# Designing a minibinder for a Bet v I/Major latex protein

The target is a Bet v I/Major latex protein domain-containing protein from Mesangiospermae.

Target sequence: MKGQLSHELEVNVPAGQAWELYGTIKLVKLVEKEYDTVEEIEVVEGDGGVGTILHIKFKPGTPGFAGYKEKFIEIDNEKRVRVTDVVEGGYLDVGFTLFRVIFEIIEKGSDSCIIKSTIEYELREEAAANASFVSIDTVAKIAEISKNYLLNNRD

Starting binder sequence: MEELIASLENNAALIKYTINSNDSNATRRRRFLTIIRFLMIRFSEAGDKEFYDKLKKLYDELEKLPEYDEEAAKKLYEEIKAKIEELKQ

The two are predicted to dock like this:
Amino acid sequence: MKGQLSHELEVNVPAGQAWELYGTIKLVKLVEKEYDTVEEIEVVEGDGGVGTILHIKFKPGTPGFAGYKEKFIEIDNEKRVRVTDVVEGGYLDVGFTLFRVIFEIIEKGSDSCIIKSTIEYELREEAAANASFVSIDTVAKIAEISKNYLLNNRD
Amino acid sequence: MEELIASLENNAALIKYTINSNDSNATRRRRFLTIIRFLMIRFSEAGDKEFYDKLKKLYDELEKLPEYDEEAAKKLYEEIKAKIEELKQ
């Protein structure tokens, strides 16, 4: 079974500023600070470029996953696209064979852009009902946190 | 109801898959504990406090131990199968 969800949020900042956040480790640090269910995001390997592995740890008592590891698969500074895959635990523990987040910053003019977030996933057939655990809400909340940060820290 | 039964059948299949897998015991333990947490979500959403409390007690006991408890996995598999039959009535 395969599936995809996406979300778009328009932000009145230049695409370059949004990409400086989304294309680097800065997004990780912002999420660690501002996302309420996240306890810690440890950089296990890498410096924020392709191949970086993060260990996302959730606060005790958070429903669902205790944590998981994800890896930066692609960072394309020209297209303003970042691709991250879950590589250990999390969705992989409940029958997913792919869980991929794609962030894209789309220029809308000199002073505005769209934050586009896409989740692509694949499930074993025996786990097909677990598709109901995939929600756009996580990446949408990251986009709202990022919008607030960008608007409050305009150059 | 039908969504709950389908989810329980899939999660039971994941427990069985984990029991029969060639993965390390550490990996099998992690998967089993994660499946229990997701079952707890399903029964919490369904308002089944009794089964939720049973799952939480099991989770808390297993989390304290470093080893994969295959017999607990086999037992839970049978309990979920029995729960599915109960819900179909």

Every structure and every change in binding described here comes from computation, and none has been checked by experiment.

## Binder helices 1 and 2

What happens when the starting binder takes Arg31→Leu and Arg42→Glu together?

Prediction: Binding is computed to be reduced. In helix 2 of the parent, Arg31 forms a salt bridge with the target's Asp93, while Arg42 hydrogen-bonds to its Ser132 and Ala129 backbone and rests on its Phe133. The new design has no reliable bound pose, and neither mutation can be blamed alone.

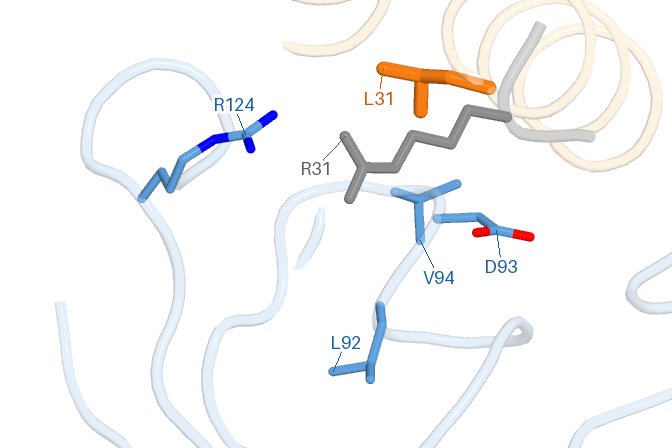
Arg31→Leu near target Leu92, Asp93, Val94 and Arg124, with the old side chain gray, the new one orange and the target's residues blue. Throughout, dashed lines are the polar contacts of just the one model drawn; the description keeps to bonds found in a majority of the models.

How does Tyr17→Arg, in helix 1, fare?

Prediction: Affinity is predicted to be much higher. Tyr17 touches and hydrogen-bonds to the target's Arg124. Arginine still lies against Arg124 but also forms a salt bridge with neighboring Glu126, which probably outweighs the repulsion between the two positive charges. This design becomes the parent.

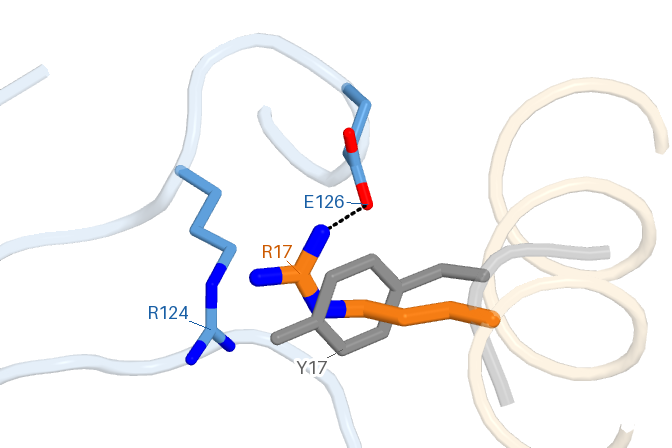
Tyr17→Arg with target Arg124 and Glu126.

What does Arg31→Asn do?

Prediction: The mutation is computed to be strongly unfavorable. The parent's Arg31 pairs with target Asp93, but the asparagine design cannot be placed with confidence, so contacts cannot settle the cause. Asparagine's short reach and poor helix-forming tendency may contribute. The parent stays.

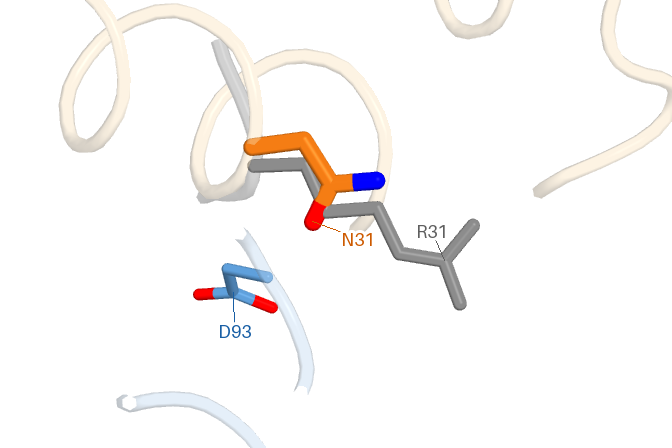
Arg31→Asn with target Asp93.

What follows from Asn10→Ser, in helix 1?

Prediction: Predicted binding is improved. Asn10 hydrogen-bonds to the target backbone at Glu126, Ala128 and Ala129. Serine keeps the bonds to Glu126 and Ala129 and the contact with Ala127, and binder Leu14 now reaches target Gly95. A smaller side chain may let the helix settle more comfortably against the target. Ser10 is carried forward.

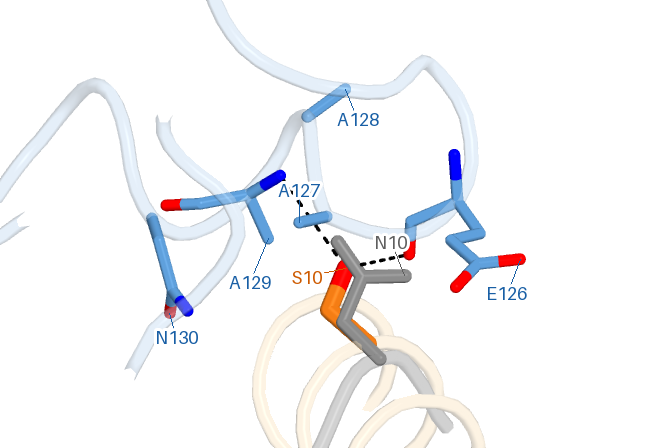
Asn10→Ser beside target residues Glu126 to Asn130.

## Around the target's Asp93 and Val94

What is the effect of Thr34→Ile, in helix 2?

Prediction: Predicted affinity is far lower. Both side chains touch target Phe65 and Asp93, but only threonine can hydrogen-bond to Asp93. Binder Arg30 also stops packing against target Gly89 and Asp93, and binder Arg37 leaves target Ala66. A larger nonpolar group probably suits this carboxylate poorly, and Thr34 remains.

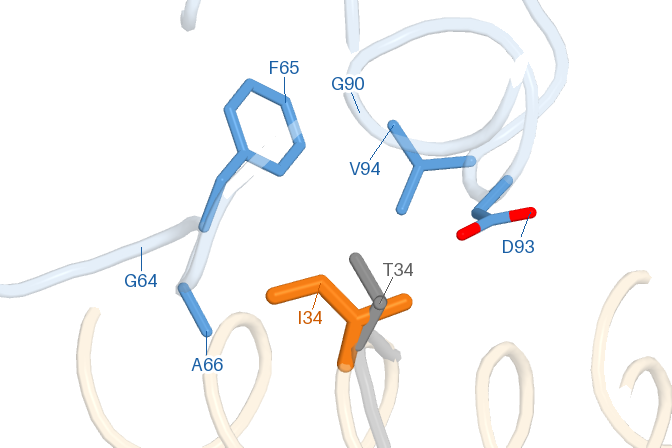
Thr34→Ile with target Phe65, Asp93 and Val94.

How does the binder respond to Leu14→Phe, in helix 1?

Prediction: Modelled binding is sharply reduced. Leucine nestles against the target's Val94, Gly95 and Ala127. Phenylalanine keeps the first two but trades Ala127 for Asp93 and Arg124, suggesting that the ring is too bulky and spills toward charged groups. The parent is retained.

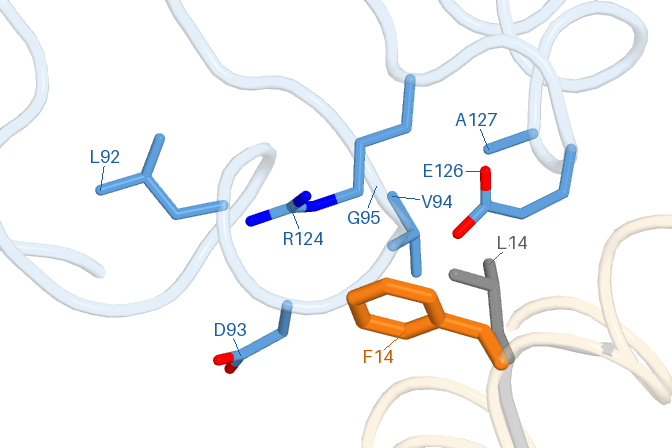
Leu14→Phe among target Asp93, Val94, Gly95, Arg124 and Ala127.

And Arg30→Glu, in helix 2?

Prediction: This mutation is computed to be unfavorable. Arg30 lies against target Gly89 and forms a salt bridge with Asp93, whereas glutamate only grazes Asp93. A new hydrogen bond from binder Arg37 to the target's Phe65 backbone apparently cannot make up for the lost charge pair. Arg30 stays.

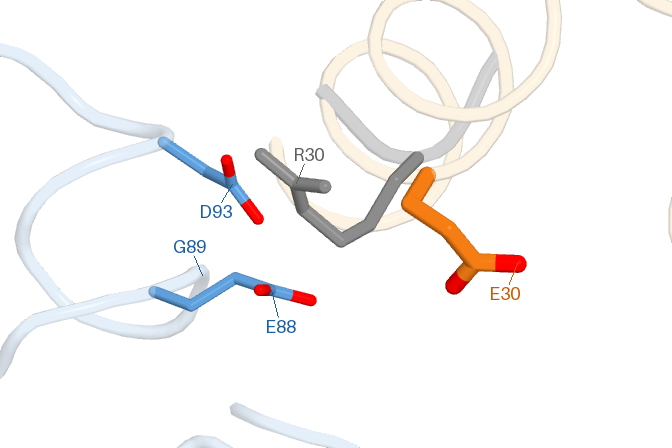
Arg30→Glu with target Glu88, Gly89 and Asp93.

What about Thr34→Ser?

Prediction: Predicted binding is essentially unchanged. Serine gives up the contact with target Phe65, and binder Arg31 loses its salt bridge, but the hydrogen bond from position 34 to target Asp93 survives. Set beside isoleucine, this suggests that the hydroxyl matters more than threonine's methyl group. The parent keeps Thr34.

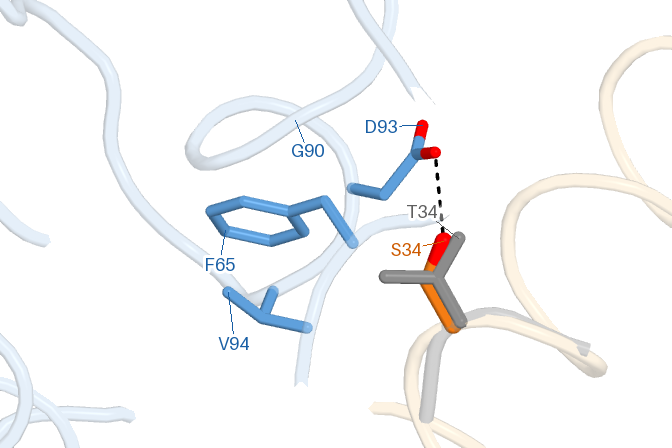
Thr34→Ser with target Phe65, Asp93 and Val94.

## The Phe133 side and the binder's periphery

What comes of combining Asn11→Ser in helix 1 with Phe38→Leu in helix 2?

Prediction: Affinity is predicted to be higher. Asn11 only brushes target Asn130, and serine makes no lasting contact. Leu38 keeps phenylalanine's hydrophobic partners, target Phe65, Val94 and Phe133, while contact with Gly64 passes to binder Ile41.

Elsewhere, Ser10 loses its bond to target Ala129, Leu14 its contact with Gly95, and Arg31 its salt bridge to Asp93. Leucine may fit the patch better, but the credit cannot be divided between the mutations. Both enter the new parent.

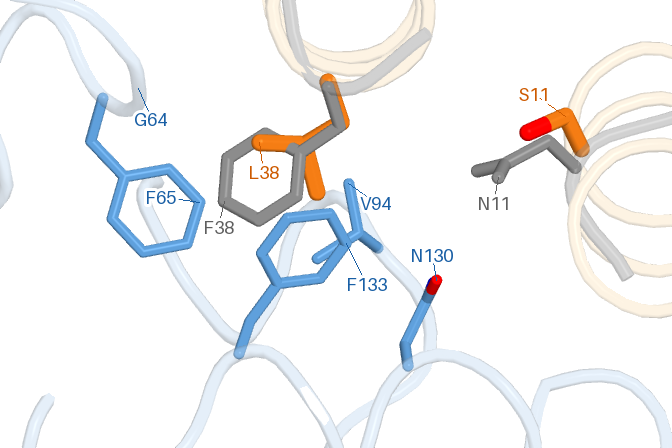
Phe38→Leu and Asn11→Ser with target Phe65, Val94, Asn130 and Phe133.

Where does Arg42→Phe lead?

Prediction: Computed affinity stays about level. Phenylalanine cannot make arginine's hydrogen bonds to target Ala129 and Ser132, but it still rests on Phe133. Either those bonds contribute little or aromatic packing replaces them. Arg42 is kept.

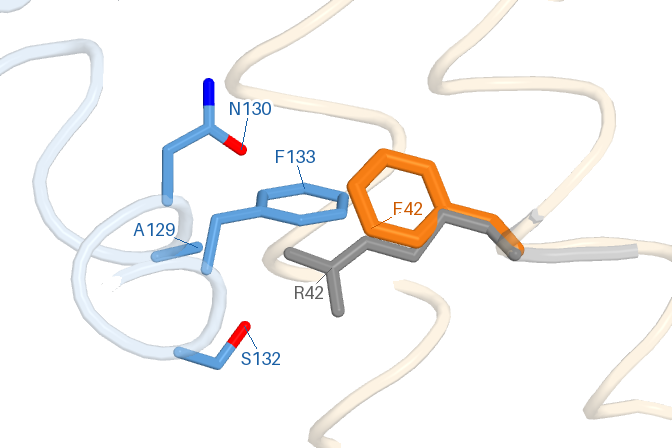
Arg42→Phe with target Ala129, Ser132 and Phe133.

What does Glu78→Arg, in helix 4, do?

Prediction: Modelled binding is much the same. Neither side chain has a persistent contact with the target, which probably explains why reversing the charge matters so little. The parent stands.

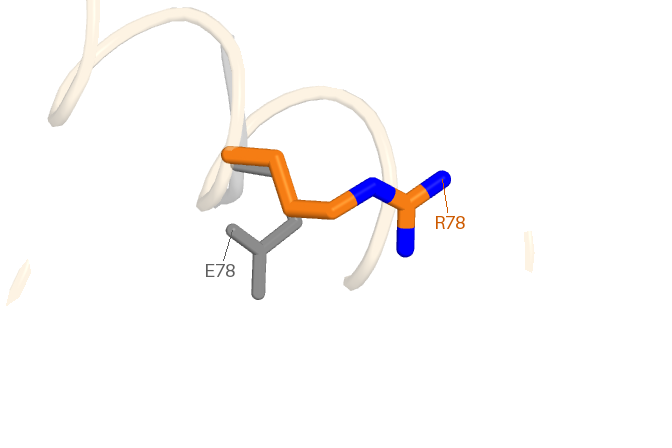
Glu78→Arg, with no target residue near enough to be drawn.

## Helix 1 and binder position 31

How do Leu14→Lys and Arg31→Asn fare together?

Prediction: The pair is computed to be highly unfavorable. In the parent, Leu14 sits against target Val94 and Ala127, and Arg31 touches Asp93; the new design has no trustworthy pose. Lysine would bring a charge into a nonpolar spot, but Arg31→Asn was already damaging alone, so lysine's share is unknown. Neither is adopted.

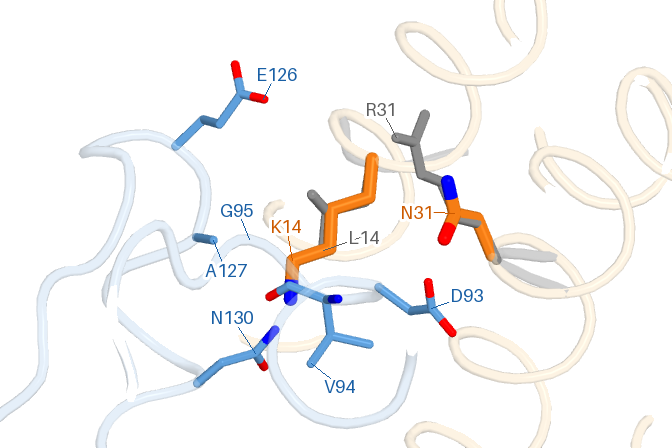
Leu14→Lys and Arg31→Asn laid onto the parent's pose, near target Asp93, Val94 and Ala127.

What is the effect of Ala6→Met, in helix 1?

Prediction: Predicted affinity hardly moves. Alanine and methionine both just skim the target's Ala129, so the longer side chain seems to find nothing more to grip. Ala6 remains.

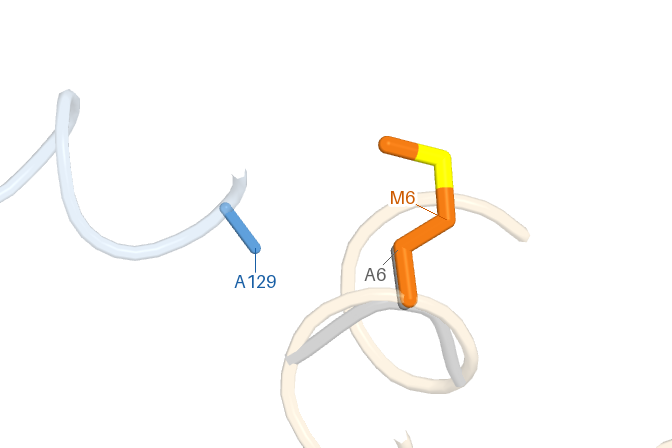
Ala6→Met with target Ala129.

What happens with Arg31→Glu?

Prediction: Binding is predicted to be about unchanged. Glutamate touches target Asp93 as arginine does, despite their like charges, and binder Arg37 loses its packing against target Gly64. Arg31 has no salt bridge to lose in this parent, which may explain the tolerance. Position 31 thus appears not to need a positive charge here, though Arg31 is kept.

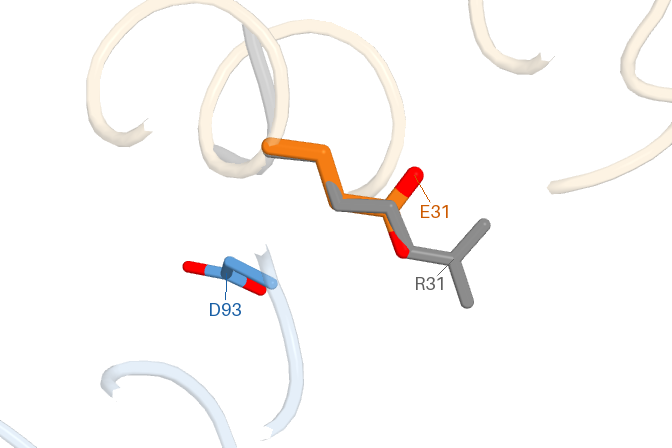
Arg31→Glu with target Asp93.

## The target's Pro63, Phe65 and Phe133

How does Leu38→Gln compare with the parent?

Prediction: Predicted binding is reduced. Glutamine meets the same target residues, Phe65, Val94 and Phe133, but its polar amide is probably a poor match for them. Although binder Arg31 regains its salt bridge, Ser10, Arg37 and Ile41 lose packing against target Ala127, Gly64 and Pro63, respectively. Leu38 stays.

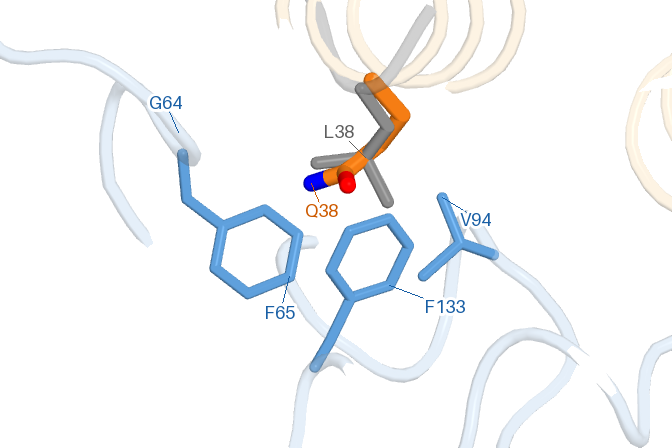
Leu38→Gln with target Phe65, Val94 and Phe133.

What of Arg31→Gln combined with Leu38→Phe?

Prediction: Computed affinity is lower. Gln31 still touches target Asp93, while Phe38 keeps leucine's partners and takes target Gly64 back from binder Ile41. This fits a preference for leucine at 38, but the accompanying glutamine prevents a firm conclusion. The parent is retained.

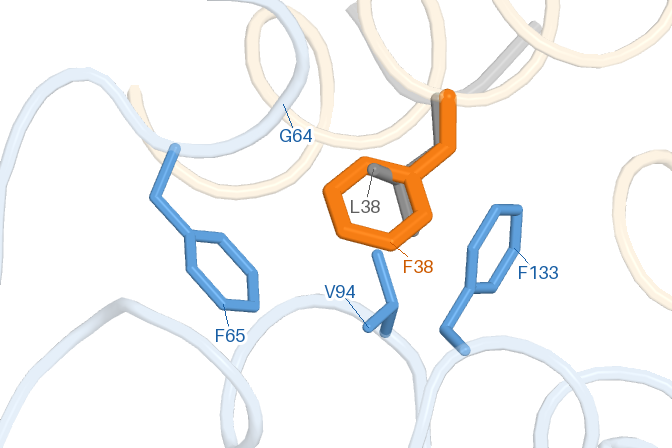
Leu38→Phe with target Gly64, Phe65, Val94 and Phe133.

And Ile41→Val, in helix 2?

Prediction: Modelled binding shows no real change. Valine keeps isoleucine's contacts with target Pro63 and Phe133, and binder Leu38 takes over the one with Gly64, perhaps covering for the shorter side chain. Ile41 is kept.

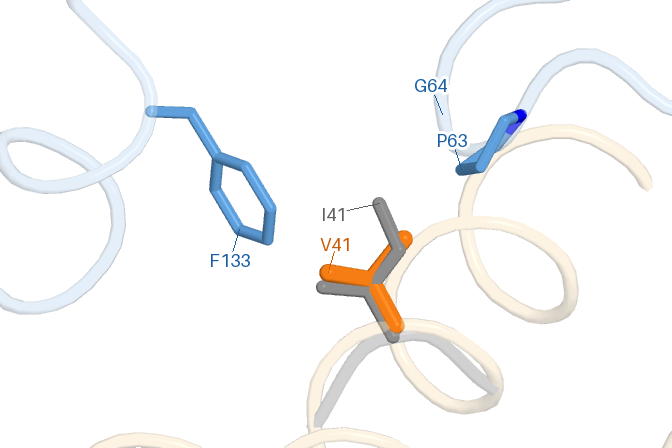
Ile41→Val with target Pro63, Gly64 and Phe133.

## What this target wants

The best design carries Asn10→Ser, Asn11→Ser, Tyr17→Arg and Phe38→Leu. Its predicted binding is greatly improved over the starting binder, and its interface is modelled with confidence.

Best binder sequence: MEELIASLESSAALIKRTINSNDSNATRRRRFLTIIRLLMIRFSEAGDKEFYDKLKKLYDELEKLPEYDEEAAKKLYEEIKAKIEELKQ

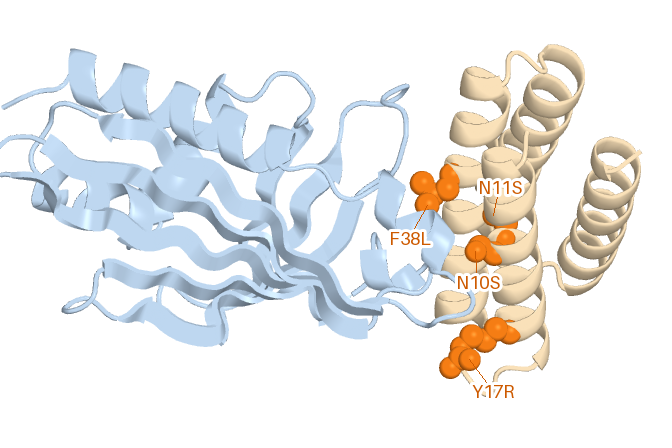
The final complex, with the target pale blue, the binder pale orange and the side chains that differ from the start as orange spheres.

On binder helix 1, the predictions favor a small polar serine at 10 against the target's Glu126 backbone, leucine at 14 against Val94 and Ala127, and arginine at 17 to pair with Glu126.

On helix 2, they favor arginine at 30 and a small hydroxyl side chain at 34, both engaging target Asp93. Position 38 suits a hydrophobic side chain, probably leucine, against target Phe65, Val94 and Phe133. Isoleucine or valine serves at 41, and arginine or phenylalanine at 42. Binder Arg37 hydrogen-bonds to the target's Thr62 and Gly64 backbone, but it was never varied.

The predictions argue against phenylalanine at 14, glutamate at 30, asparagine at 31, isoleucine at 34 and glutamine at 38. Near the target's Asp93 and Val94, side-chain size and polarity appear to matter more than simply touching more of the surface.